# Reshaping a nanobody against a Nocardia protein

The target is a spore coat protein U domain-containing protein from Nocardia.

Target sequence: MYARNLVTSLGALAAATALASGTANAAATLTVDSARETNGNAVISVSYQCTAGLGAELSITVRATPFLGSAVNGSSLAPANCIGQPQQATVTVNPVQLFGDSATFQSGSITDITVTVLDLTLNSPVTTTKKRFDHLG

Starting nanobody, numbered sequentially: EVQLVESGGGVVQPGGSLRLSCAASGFTMLLAIISWVRQAPGKGPEWVSSIFRLVDDTMYADSVKGRFTISRDNSKNTLYLQMNSLRPEDTALYYCAKDDRRDNRLDRSSQGTLVTVSS

Here is the predicted structure of the unmutated complex.
Amino acid sequence: MYARNLVTSLGALAAATALASGTANAAATLTVDSARETNGNAVISVSYQCTAGLGAELSITVRATPFLGSAVNGSSLAPANCIGQPQQATVTVNPVQLFGDSATFQSGSITDITVTVLDLTLNSPVTTTKKRFDHLG
Amino acid sequence: EVQLVESGGGVVQPGGSLRLSCAASGFTMLLAIISWVRQAPGKGPEWVSSIFRLVDDTMYADSVKGRFTISRDNSKNTLYLQMNSLRPEDTALYYCAKDDRRDNRLDRSSQGTLVTVSS
């Protein structure tokens, strides 16, 4: 049973709807261009193109695994401009910080990034991509 | 008013299992980034797991990966942490935290539920 299409979506009707959605969303695209460390934060550059209603949002998660120590995680939300034209965004992602303690993202870490464009009118994902960098720059 | 109420803690032997619940009110669980955090006696807090808004993506601390599972039931507005293969070092006060400010600051706003793993 091949039909799950859980690749960010579900079902055979989702595939047929994806053709219609592709037309409606102008074939949304999303790539993670770079990831680097600045002052303990991860700075993520993305390129995207989407069409959405009154509001859209980039959701970015970062898991960085340093050579020494435990993996560091963080997430951020940023506005997205889904007007059917190519866009670029640079988003700073702070590590998860607990009261009384802080982690930092470290240069050189193996870095796993997930970016999702969210349609806030529909409360649903438009597209998502995952990228692994061998070295947080 | 945002409220989080944890339950399901208790005393369990090593290798045992517990399921923690975090009942939420004042906001919609599906639209939030929610995390489990734990604090062992005499130690600072430790992030355990997160689940992200609108999607079922999850993240886990290395210390619990493969043993703990975060999930939510949107119809009950409740977050869960299934803890299997428990070890003495999992002994801690467990609480859930909502990331409202989008800066990854997971301040405690609830009492939590105590898990003790001992023989």

Every structure and binding outcome here is computed rather than measured.

## 1. What does Asn104Asp + Leu106Trp do?

This pair is expected to hurt badly. In the starting binder, Asn104 hydrogen-bonds to the target's Ser75 and Asn94, Leu106 rests against its Val96 and Leu98, and both pair backbone to backbone with its Gln97. The variant has no reliable pose, so added charge and bulk are only suspects.

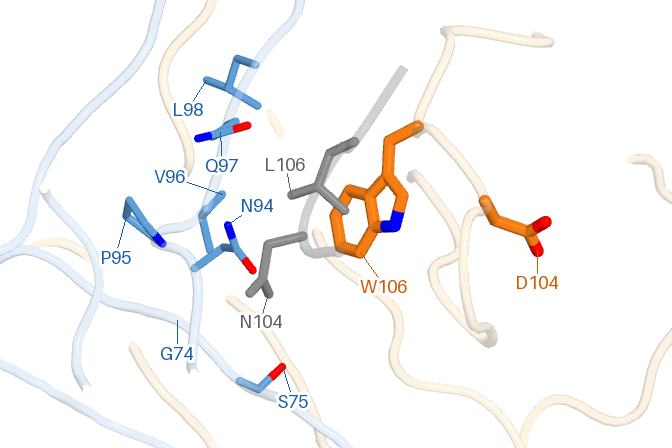
Asn104Asp + Leu106Trp is overlaid on the earlier pose near target Ser75 and Asn94 to Leu98, with old side chains gray, new ones orange and target residues blue. Each close-up shows one of several predicted models, with close polar atoms joined by dashes; the discussion ignores those that don't recur across predictions.

## 2. How does Asn104Ser + Leu106Arg fare?

By the score, it is far inferior to the start, and its placement is uncertain. Arginine may suit the target's greasy Val96 and Leu98 poorly, but this round cannot separate the replacements.

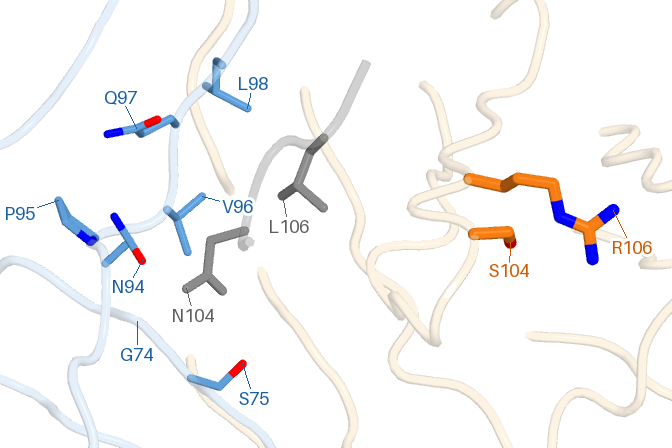
Asn104Ser + Leu106Arg is overlaid on the earlier pose beside target Ser75 and Asn94 to Leu98.

## 3. What about Arg102Asp + Asp103Arg + Asn104Ser?

The combination is expected to hurt. Binder Arg102 forms a salt bridge with target Glu57, which aspartate could repel, while binder Asp103 only grazes the surface. Without a dependable new pose, that explanation stays tentative.

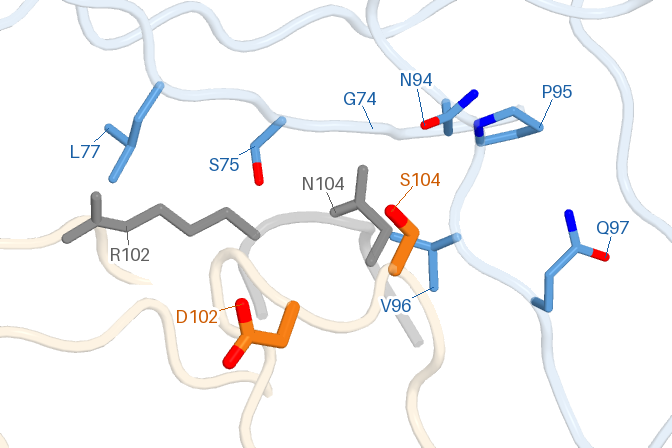
Arg102Asp and Asn104Ser appear with target Ser75, Leu77 and Asn94 to Gln97.

## 4. What comes of Leu54Val + Arg101Ile?

The variant is superior by the score and becomes the working design. Val54 keeps leucine's contact with target Leu118 and trades target Asn123 for Ser124. Where Arg101 had no stable partner, Ile101 lies against the target's Ser76 and Leu77. This new nonpolar packing is a plausible cause, though either replacement could contribute.

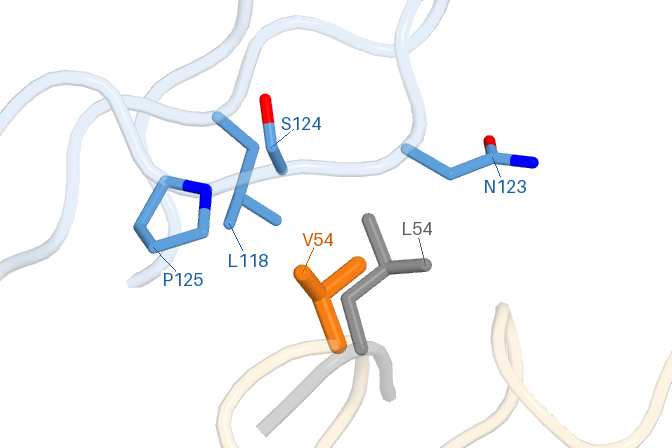
Leu54Val is shown with target Leu118, Asn123 and Ser124.

## 5. What does Leu30Ile + Leu106Val change?

These replacements are expected to hurt greatly. In the working design, Leu30 touches target Asn123, and Leu106 meets target Val96 and Leu98. A shorter valine might not reach that patch, but no trustworthy pose emerges to check.

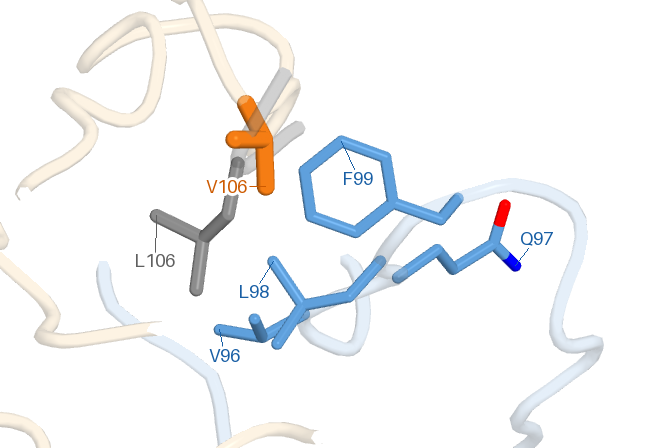
Leu106Val appears beside target Val96 to Phe99.

## 6. How does Asp103Leu + Asn104Gln compare?

It is inferior by the score. Leu103 finds no lasting contact at an already peripheral position. Gln104 keeps the backbone bond to target Gln97 but loses the hydrogen bonds to target Ser75 and Asn94, perhaps because its extra carbon displaces the amide.

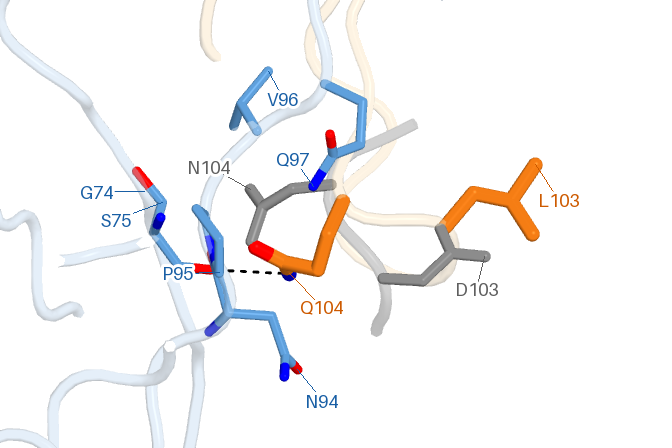
Asp103Leu + Asn104Gln is drawn with target Ser75 and Asn94 to Gln97.

## 7. What happens with Leu31Gln + Asn104Phe?

The result is far inferior by the score. Binder Leu31 only brushes target Asn123, whereas phenylalanine at 104 removes a hydrogen-bonding amide. That looks like the larger disturbance, although the variant cannot be placed reliably.

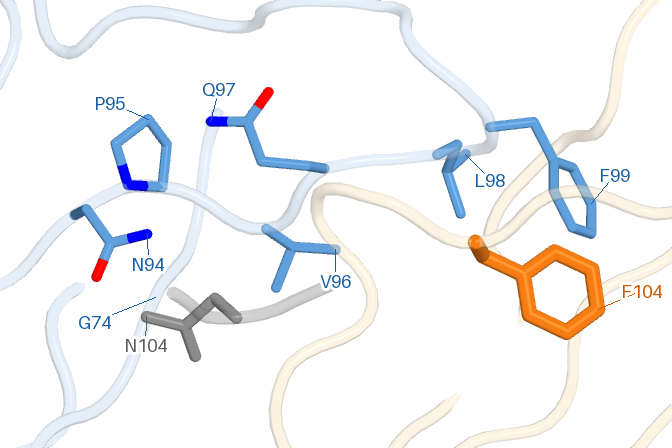
Asn104Phe is overlaid on the earlier pose near target Asn94 to Phe99.

## 8. Where does Val55Tyr + Arg108Phe lead?

The pair is expected to hurt severely. Binder Val55 sits against target Pro125, while binder Arg108 has no regular partner. Tyrosine could crowd the proline, but the new pose is too uncertain for contacts to explain the result.

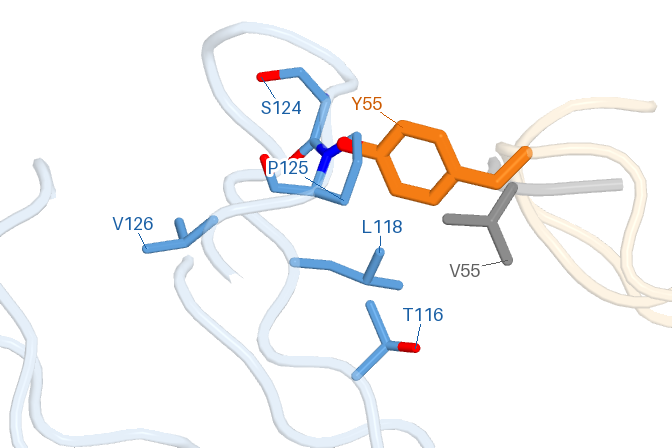
Val55Tyr is overlaid on the earlier pose by target Thr116, Leu118 and Pro125.

## 9. What does Arg102Asn + Leu106Met + Arg108Tyr bring?

By the score, this variant is much inferior, and it settles into no convincing pose. Neither arginine makes much contact in the working design, so suspicion falls on losing Leu106's fit against target Val96 and Leu98.

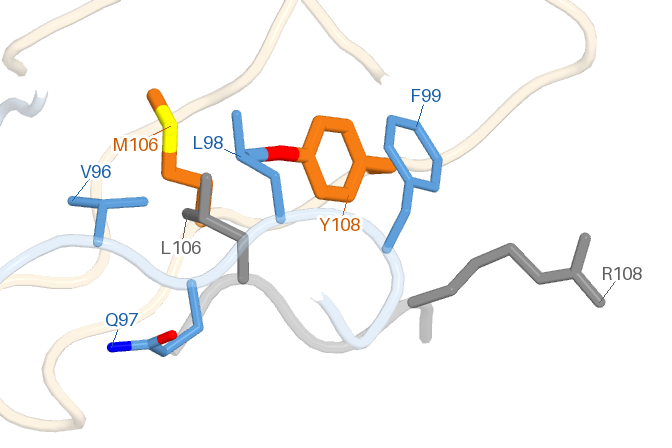
Leu106Met and Arg108Tyr appear with target Val96 to Phe99.

## 10. How about Arg53Met + Val55Thr + Asn104Leu?

Together they are expected to hurt a great deal. They remove the charge that pairs with target Glu57, add polarity beside target Pro125 and discard the amide that bonds to target Ser75. With the pose unresolved, any of these could matter.

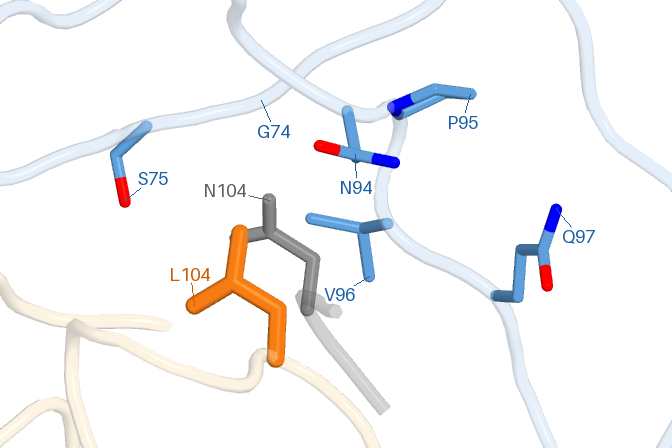
Asn104Leu is shown near target Ser75 and Asn94 to Gln97.

## 11. What follows from Arg53Leu + Ile101Met + Asp107Trp?

This set is expected to help, and all of it enters the working design. Met101 keeps isoleucine's contacts, reaches target Ser75 and forms a backbone hydrogen bond with target Leu77. Leu53 gives up the salt bridge to target Glu57, and neither it nor Trp107 holds a steady contact.

The pose also shifts: binder Val37 meets target Phe99, while binder Asn104 loses its bond to the backbone of target Ser75. Flexible methionine may drive the gain, but its effect is not isolated.

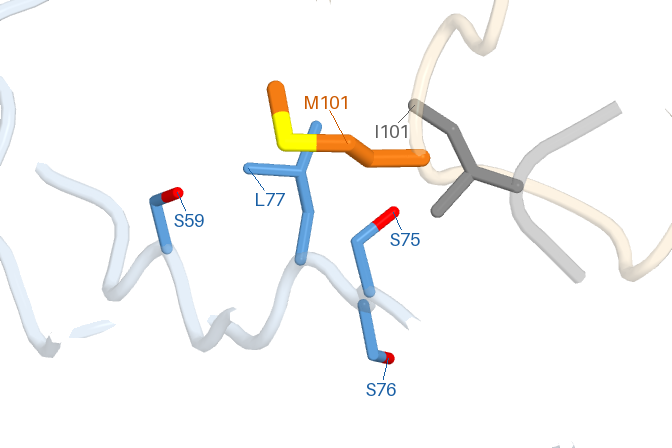
Ile101Met is drawn with target Ser75, Ser76 and Leu77.

## 12. What is the effect of Val55Ile + Asn104Ser?

The variant is superior by the score, so both replacements are kept. Ile55 stays on target Pro125 but leaves target Thr128. Asn104 by now retains only its backbone bond to target Gln97, which serine preserves. The contacts do not explain the gain, but serine's presence in the losing rounds 2 and 3 shows why a shared outcome cannot condemn one replacement.

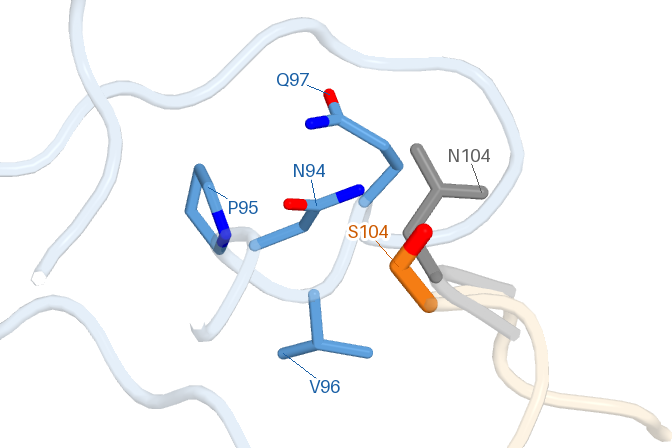
Asn104Ser appears beside target Asn94 to Gln97.

## 13. How does Ile33Thr + Met101Val turn out?

It is expected to hurt sharply. Binder position 33 hardly reaches the target with either residue. Val101 still touches target Ser75 to Leu77 but loses the backbone bond, and binder Asp62 loses its salt bridge with target Arg63. Valine's branching next to the backbone may hinder that pairing with Leu77.

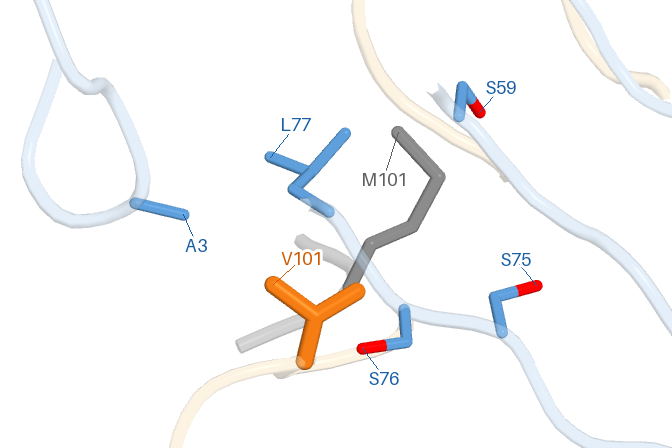
Met101Val is shown with target Ser59 and Ser75 to Leu77.

## 14. What does Phe52Ile + Met101Ile do?

This pair is far inferior by the score. Binder position 52 moves from the target's Ser59 to its Thr61 and Thr114. Ile101 loses target Ser75 and the backbone bond to target Leu77, while binder Ser104 parts from target Gln97. Isoleucine branches like valine, which supports the previous inference without proving it.

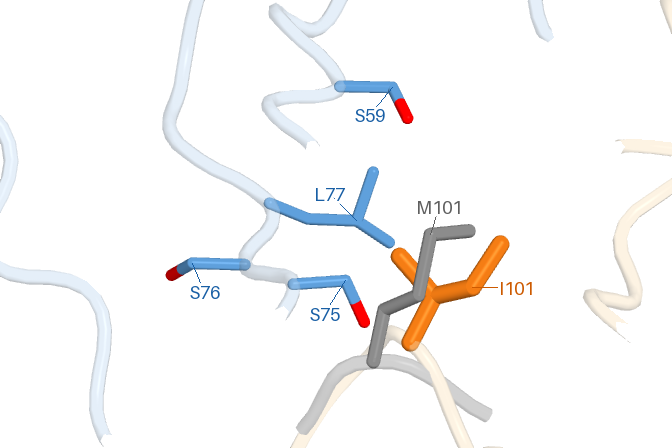
Met101Ile appears with target Ser59 and Ser75 to Leu77.

## 15. How does Ile55Met + Leu106Asp fare?

These replacements are expected to hurt heavily. Met55 leaves the target's Pro125 for its Thr116 and Thr128. Asp106 abandons leucine's packing against target Val96, Leu98 and Phe99, probably because a charge is costly to bury there.

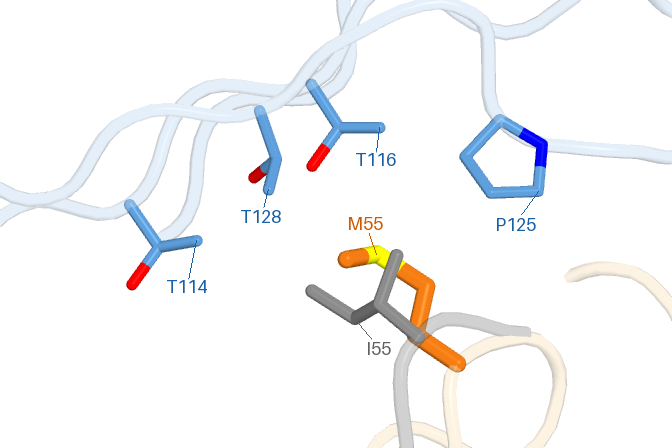
Ile55Met is drawn with target Thr116, Pro125 and Thr128.

## 16. What comes of Asp57Gln + Arg108Phe?

By the score, the variant is inferior. Gln57 exchanges a salt bridge with target Lys130 for a hydrogen bond to target Thr114. Phe108 touches target Phe99 as arginine did, but binder Leu106 slips off target Leu98. Either loss could contribute.

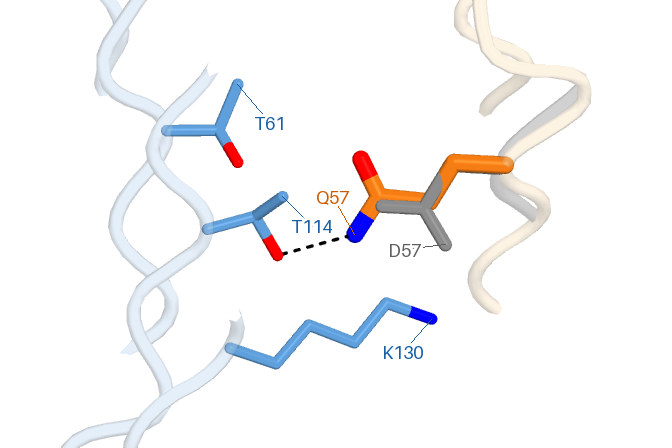
Asp57Gln appears with target Thr61, Thr114 and Lys130.

## What does this target want from a binder?

The best design comes from round 12 and is far superior to the start by the score. It carries Arg53Leu + Leu54Val + Val55Ile + Arg101Met + Asn104Ser + Asp107Trp.

Its sequence: EVQLVESGGGVVQPGGSLRLSCAASGFTMLLAIISWVRQAPGKGPEWVSSIFLVIDDTMYADSVKGRFTISRDNSKNTLYLQMNSLRPEDTALYYCAKDDMRDSRLWRSSQGTLVTVSS

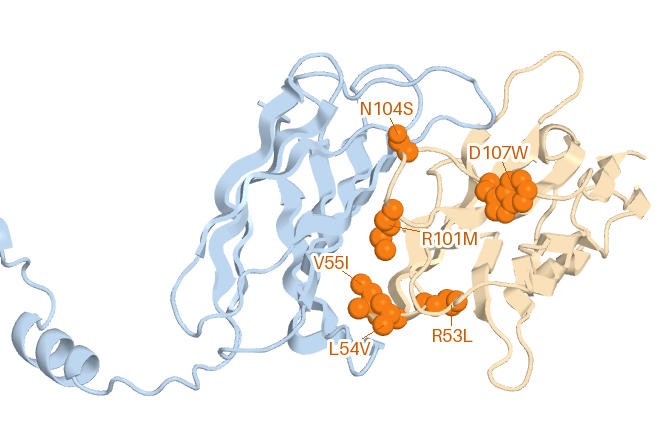
The whole complex shows the target in pale blue and the binder in pale orange, with side chains changed from the start as orange spheres.

The predictions favor nonpolar cover for the target's Val96, Leu98 and Phe99, supplied by binder Leu106 with Val37, Pro45 and Trp47. They also favor flexible methionine at binder position 101, along target Ser75 to Leu77, and a small polar residue at 104 whose backbone pairs with target Gln97.

Around this core, the preferred design places aliphatic Val54 and Ile55 against target Leu118 and Pro125. Its Asp57, Asp62 and Arg102 form salt bridges with target Lys130, Arg63 and Glu57, respectively.

The predictions discourage replacing the binder's Leu106, enlarging position 104, swapping Met101 for valine or isoleucine, or removing the charge at 57 or 102. Because every round combines replacements, these preferences remain inferences about each position.